The target is a bacterial thioesterase.

Target sequence: MNLCRVFEEKIKQMVPMTAYTDFVVDDVSEARCALTIPLTQKTTNHVQSLYLGALAMGGELAPGILALYFIELSQQPIVLVFKDMHMDFLKRADTDVTFVCDDAASLKALVNRAVQSGEREEAAVEARALSADGETIFALFKLTVSIKLKA

Starting binder: SLEFFEFDSKDDLVAYFRARGAVELQVSSNLFRAEETGYRVGSVRVRYRDGEERVVLVAVPGTAEELAAISQ

Here is the predicted structure of the unmutated complex.
């Protein structure tokens, strides 16, 4: 088992609905998170493209896993929620979709601020939905991550 | 960076870090039980004799009680 499989399994246990997509974590590091939701009978819509709910899920999972990576490093009992999510749907996602968040510096700083202040801290993050070769952008995401040390 | 280690037993886990200068191991959270293997996965704070500390993720067979017993 490697780090990708650890975070993949952790998320699927924490949020069982995510397991239904058969998503795979491709990369999780201090630099970024990348994960793929395959286009299958489980995740397709009525026009053979990735279901909007699966797109939204992938868009929040990429920054969510990257945040959890820094939360694990902190060893602090931090609760994470998303305050909001905005999605620009640019092209029909008629392939497997890879979701990427590389706002690692922002998320690391966010976790450090929450540990230091003991208060609720927030940061804006971005993610994108890509074709496997990275040549096509299917969607763009903007989210607000909100975290607090657990009382 | 966050490193991940898998061990066949808690004794192997302890021996691995002790051989590399660790003087204290502390399980700081109970993360989950790996479905395929039944291994317990958790974060461990490792303190070395030079005072350096780092956090690692470990997988070891056994129960939550056995993982918690690694703290020493």
């Amino acid at each position: 088992m490697n780090l990708c499989r650890v975070f993949e399994e952790k998320i699927k246990q924490m949020v069982p609905m995510t397991a239904y997509t058969d998503f795979v974590v491709d990369d999780v590091s201090e630099a970024r998170c990348a994960l793929t939701i395959p286009l299958t009978q489980k995740t397709t819509n009525h026009v053979q493209s990735l279901y909007l709910g699966a797109l939204a899920m992938g868009g929040e999972l990429a920054p969510g896993i990257l945040a959890l990576y820094f939360i694990e490093l902190s060893q602090q009992p931090i609760v994470l929620v998303f305050k909001d999510m905005h999605m620009d749907f640019l092209k029909r996602a008629d392939t497997d979709v890879t979701f990427v968040c590389d706002d690692a510096a922002s998320l690391k700083a966010l976790v450090n601020r929450a540990v230091q202040s003991g208060e609720r801290e927030e940061a804006a993050v971005e993610a994108r939905a890509l074709s496997a070769d990275g040549e096509t952008i299917f969607a763009l995401f903007k989210l607000t991550v909100s975290i607090k040390l657990k009382a | 960076s966050l490193e991940f280690f898998e061990f066949d037993s808690k004794d192997d886990l302890v021996a691995y870090f002790r051989a590399r200068g660790a003087v204290e191991l502390q399980v700081s959270s109970n993360l989950f039980r790996a479905e395929e293997t039944g291994y317990r996965v958790g974060s461990v704070r490792v303190r070395y004799r030079d005072g350096e500390e780092r956090v690692v993720l470990v997988a070891v067979p056994g129960t939550a009680e056995e993982l918690a017993a690694i703290s020493q």

All structures and binding effects described here are predicted by computation, not measured in experiments.

## Mutant 1

What does Ser43→Asn do in the binder's third strand?

The modelled interface deteriorates sharply. Ser43 only grazes the target's Glu72 and Gln75. Asparagine offers a longer hydrogen-bonding side chain, yet the mutant has no reliable placement on the target, and the contacts do not explain why.

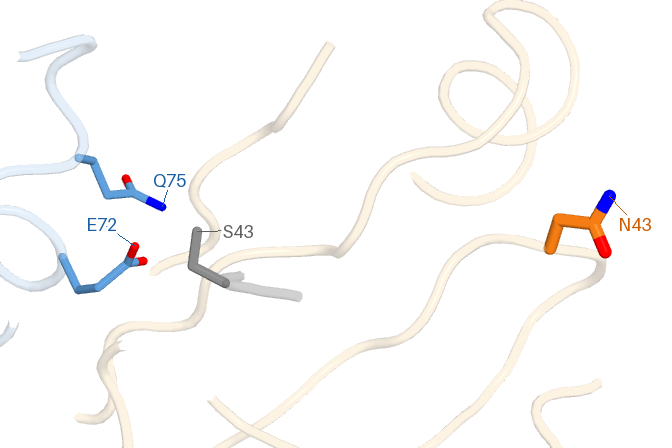
Ser43→Asn is overlaid on the earlier pose near target Glu72 and Gln75, with the old side chain gray, the new one orange and target residues blue. Dashes in these pictures mark polar contacts in a single prediction; only those that persist from model to model count as bonds in the text.

## Mutant 2

How does the binder fare with Ser1→Pro + Phe4→Glu + Arg33→Leu + Val55→Gln?

Its modelled interface deteriorates greatly, leaving no trustworthy pose. In the incumbent, the best design so far, Ser1 and Arg33 make backbone hydrogen bonds to target Glu30 and Gln13 respectively, and Val55 rests against target Gln75. The binder's Phe4 covers target Met1, Leu3 and Val6. A charge probably suits that nonpolar patch poorly, though any of the changes could contribute.

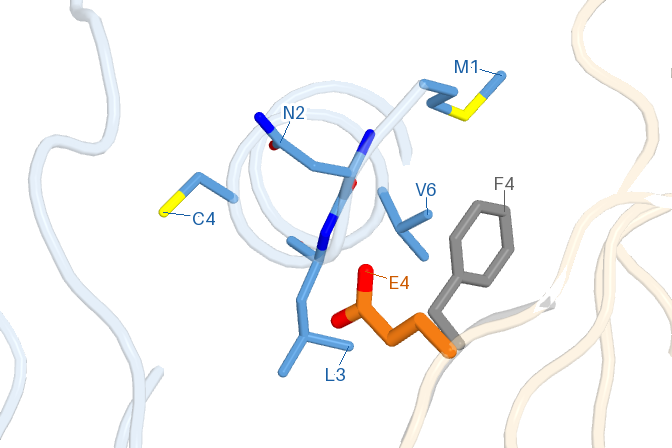
Phe4→Glu is overlaid on the earlier pose beside target Met1, Leu3 and Val6.

## Mutant 3

What follows from Phe4→Ile + Ala34→Ile + Glu35→His + Val44→Ser?

The modelled interface deteriorates, and the pose becomes uncertain. Isoleucine keeps binder position 4 hydrophobic but lacks the broad ring. Histidine removes a like-charge pairing with target Glu9, to which Glu35 also makes a backbone hydrogen bond. The binder's Ala34 and Val44 are only marginal contacts. These effects cannot be separated.

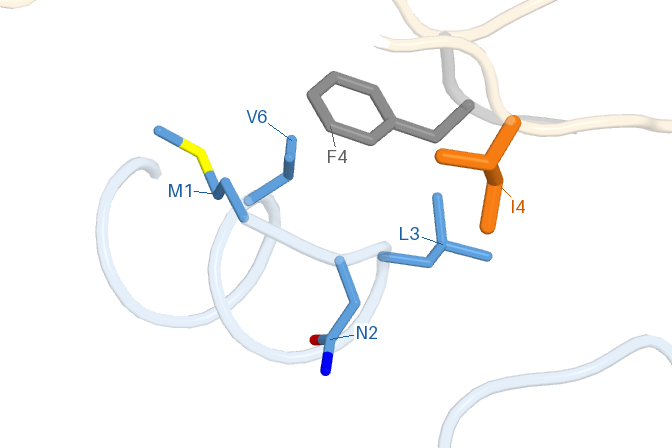
Phe4→Ile is overlaid on the earlier pose near target Met1, Leu3 and Val6.

## Mutant 4

What happens with Ser1→Val at the binder's tip?

The modelled interface improves, and this mutant becomes the incumbent. Valine keeps the backbone hydrogen bond to target Glu30, which needs no particular side chain, but loses serine's packing against that residue. These local contacts do not account for the gain.

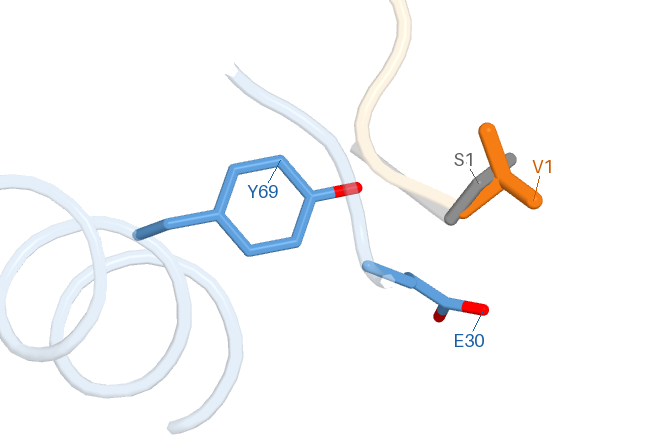
Ser1→Val is shown with target Glu30 and Tyr69.

## Mutant 5

What is the effect of Val1→Ile + Phe4→Ile + Glu6→Pro + Val55→Thr?

The modelled interface deteriorates severely, with no dependable pose. The incumbent's Glu6 hydrogen-bonds to the backbone of target Met1. Proline cannot supply that side-chain bond and may distort the first strand, where Phe4 also loses its ring. Threonine adds polarity where Val55 meets target Leu73 and Gln75, and isoleucine enlarges the tip by target Glu30. No single cause is isolated.

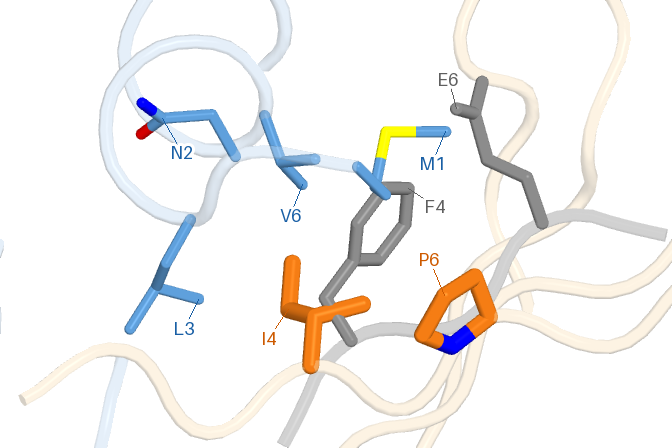
Phe4→Ile + Glu6→Pro is shown beside target Met1, Asn2, Leu3 and Val6.

## Mutant 6

How does Leu2→Gln + Glu6→Lys + Glu35→Arg + Arg45→Glu compare with the incumbent?

A large deterioration of the modelled interface follows, and no pose is convincing. The binder's Leu2 normally nestles against target Phe7, Tyr69 and Leu73, a hydrophobic cluster that probably disfavors glutamine. The charge reversals also replace the binder's hydrogen-bonding partners for target Met1 (Glu6) and Gln75 (Arg45), along with the peripheral Glu35.

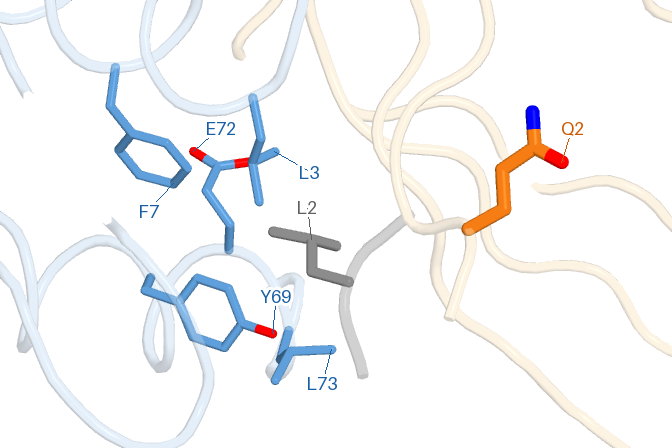
Leu2→Gln is overlaid on the earlier pose among target Phe7, Tyr69 and Leu73.

## Mutant 7

What comes of Ser28→Gly + Val44→Leu + Leu57→Lys?

The modelled interface deteriorates markedly. Binder positions 28 and 44 lose their faint contact with target Gln75. In the fourth strand, Leu57 lies against target Phe7, whereas Lys57 meets target Leu3 and forms a salt bridge with Glu72, but also sits near the positive Lys10. Lost hydrophobic packing and repulsion may outweigh the bridge, and glycine may loosen the second strand.

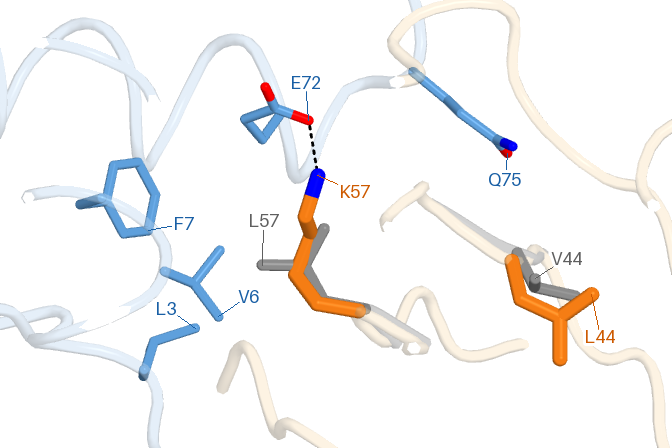
Leu57→Lys + Val44→Leu is shown with target Leu3, Phe7, Glu72 and Gln75.

## Mutant 8

What does Leu2→Arg do by itself?

It makes the modelled interface deteriorate. Leucine's packing on target Phe7, Tyr69 and Leu73 disappears, as does its backbone hydrogen bond to Tyr69, and arginine finds no lasting partner. The binder's Val55 leaves target Gln75, while its Glu3 reaches target Ser29 and Tyr69, near the like-charged Glu30. The binder apparently shifts, perhaps because the hydrophobic cluster accommodates a charge poorly.

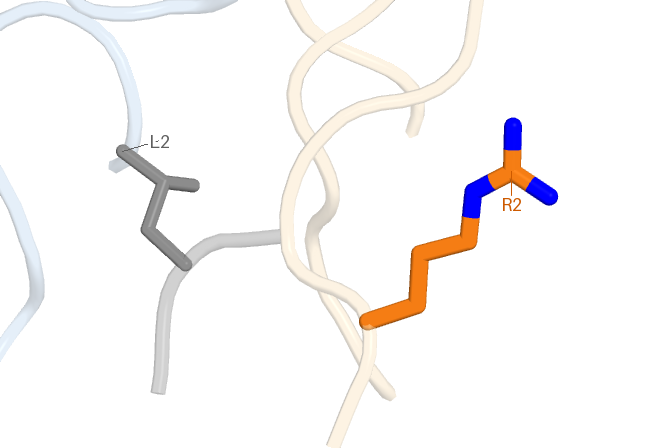
Leu2→Arg is shown with the old binder overlaid on the new pose and no target residue near enough to draw.

## Mutant 9

Where does Gln26→Tyr + Ser28→Lys + Ser43→Asn lead?

The modelled interface improves, so all three changes are carried forward. In the Val1 design, Ser43 already hydrogen-bonds to target Glu72 and, through its backbone, to Gln75. Asn43, whose amide can both donate and accept, bonds to both residues and to the backbone of Glu72. The binder's Lys28 leans on Gln75, which serine only brushed, while Tyr26 has no persistent target contact. Since Asn43 alone hurt the starting design, any benefit from it seems to depend on context.

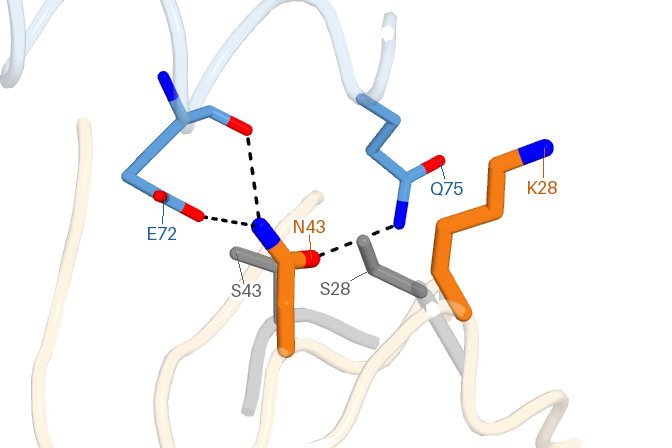
Ser43→Asn + Ser28→Lys is shown beside target Glu72 and Gln75.

## Mutant 10

What results from Val1→Ser + Lys28→Ser + Arg54→Lys?

Here the modelled interface deteriorates. Binder position 1 skims target Glu30, Tyr69 and Leu73 with either side chain, and position 54 has no stable contact before or after. Ser28 trades lysine's packing on target Gln75 for a hydrogen bond. This modest exchange does not clearly explain the decline.

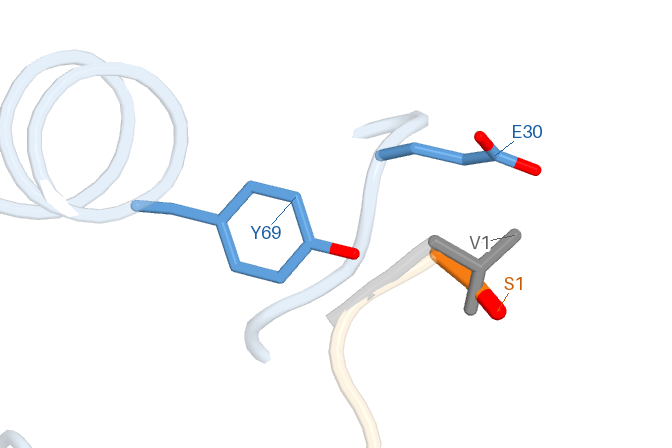
Val1→Ser is shown near target Glu30 and Tyr69.

## Mutant 11

How does the binder respond to Val1→Asp + Lys28→Val + Phe32→Tyr?

Its modelled interface deteriorates steeply, and its placement becomes unreliable. The binder's Phe32 lies along a target helix, against Val6, Glu9, Lys10 and Gln13, where an added hydroxyl may not fit. Aspartate could also repel target Glu30, and valine has less reach toward target Gln75 than lysine. Each explanation remains tentative.

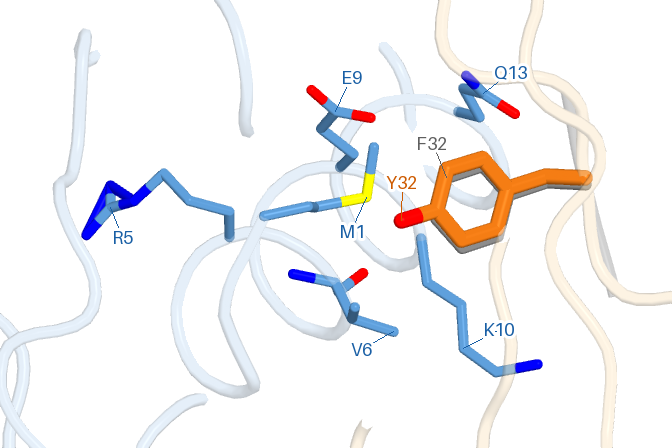
Phe32→Tyr is shown against target Val6, Glu9, Lys10 and Gln13.

## Mutant 12

What about Val1→Ser alone?

The modelled interface deteriorates substantially. The binder's tip keeps the same faint contacts, but its Leu31 loses packing on target Glu72, and its Val55 on target Leu73. Valine may therefore help seat this version of the binder indirectly.

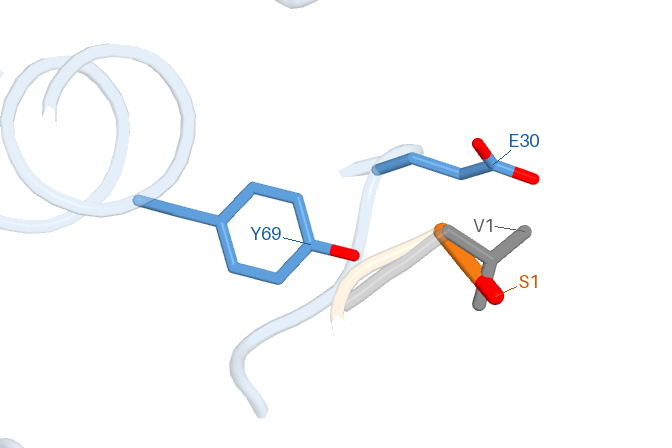
Val1→Ser is shown beside target Glu30 and Tyr69.

## Mutant 13

What happens when Tyr26→Gln restores the starting residue?

The modelled interface deteriorates heavily, and no credible pose remains. Tyr26 has no lasting target contact to lose, so contacts cannot explain this. Tyrosine favors strands and may support the binder's sheet when Lys28 and Asn43 are present.

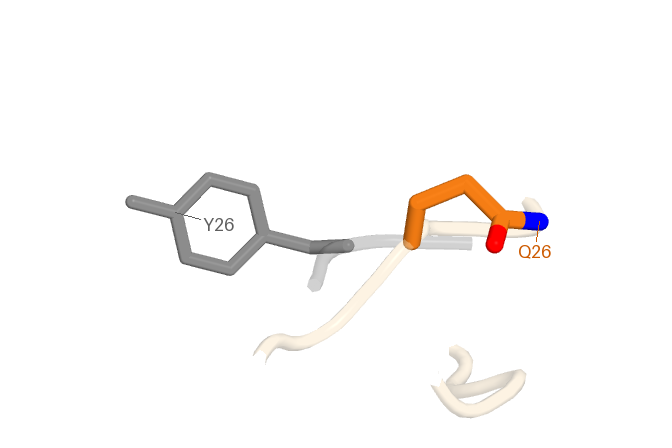
Tyr26→Gln is shown with no target residue close enough to draw.

## Mutant 14

How does Phe4→Leu + Lys28→Asn + Val55→Met turn out?

There is a large deterioration in the modelled interface. Leu4 still touches target Met1, Asn2 and Val6 but misses Leu3. Asn28 loses target Gln75, and Met55 keeps Gln75 but loses Leu73. The binder's Asn43 and Ala59 gain packing on target Gln75 and Met1 respectively, which apparently fails to compensate.

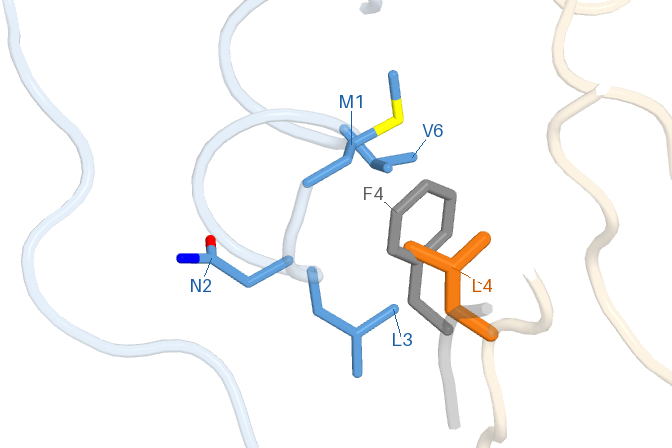
Phe4→Leu is shown with target Met1, Asn2, Leu3 and Val6.

## Mutant 15

What does Ala34→Asp do in the binder's second strand?

The modelled interface deteriorates sharply, without a reliable pose. Ala34 just brushes target Met1 and Glu9. Aspartate might repel Glu9 in this arrangement, but with the pose uncertain, that remains a guess.

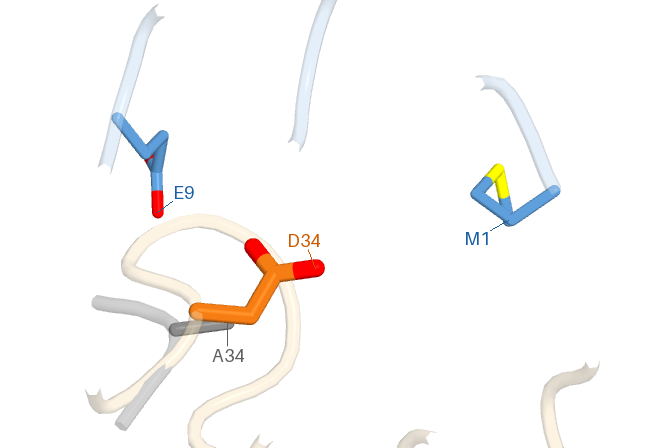
Ala34→Asp is shown near target Met1 and Glu9.

## Mutant 16

What is the outcome of Val1→Ser + Lys28→Ser + Ala34→Asp + Arg40→Gln?

The modelled interface improves, and all four changes are kept. Ser28 both hydrogen-bonds to target Gln75 and packs against it. Asp34 grazes target Met1 and Gln13 rather than Glu9, and the binder's Glu35 loses a backbone hydrogen bond to Glu9. The binder's Leu31, Leu57 and Ala59 gain packing on target Lys10, Phe7 and Met1 respectively. Position 1 stays marginal, and position 40 has no stable contact with either side chain. Ser1 and Asp34 each hurt alone, so the gain probably reflects a joint adjustment of the fit.

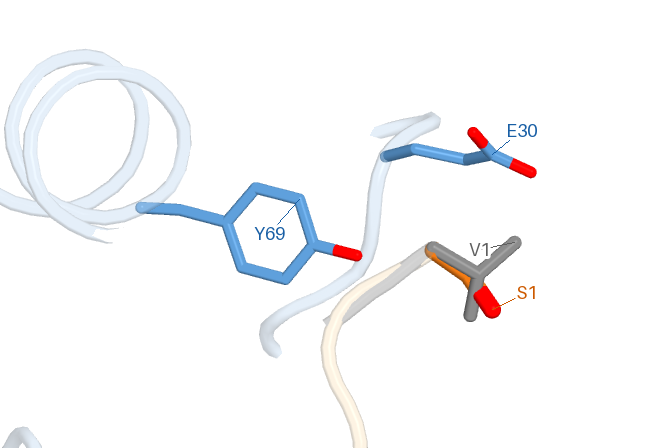
Val1→Ser is shown with target Glu30 and Tyr69.

## What the target wants

Mutant 16 is the best design overall, with a confidently modelled interface greatly improved over the start. Its net changes are Gln26→Tyr + Ala34→Asp + Arg40→Gln + Ser43→Asn.

Final binder: SLEFFEFDSKDDLVAYFRARGAVELYVSSNLFRDEETGYQVGNVRVRYRDGEERVVLVAVPGTAEELAAISQ

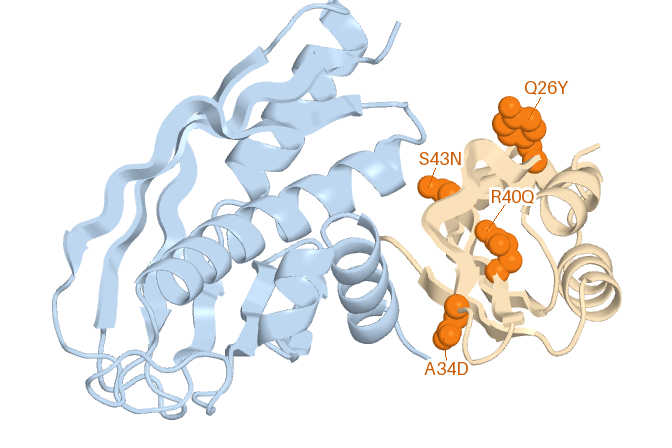
The final complex shows the target in pale blue and the binder in pale orange, with side chains that differ from the start as orange spheres.

The predictions favor hydrophobic binder side chains along the target's helices and amino terminus: Leu2 against Phe7, Tyr69 and Leu73; Phe4 against Met1, Asn2 and Val6; and Phe32 against Val6, Glu9, Lys10 and Gln13. The binder's Leu31, Val55 and Leu57 extend this packing. Around it they favor hydrogen bonds, from binder Ser28, Asn43 and Arg45 to target Gln75, from Asn43 to target Glu72, from Glu6 to the backbone of target Met1, and from the backbone of Arg33 to target Gln13.

They disfavor arginine at binder position 2 and, in the design where it is tested, reverting Tyr26 to glutamine. Replacing the binder's Phe4 or Phe32, or putting a charge at position 57, also looks unfavorable, although those changes only ever come with others. The predicted effects at binder positions 1, 28, 34 and 43 depend on the rest of the sequence, so these are best judged in combination.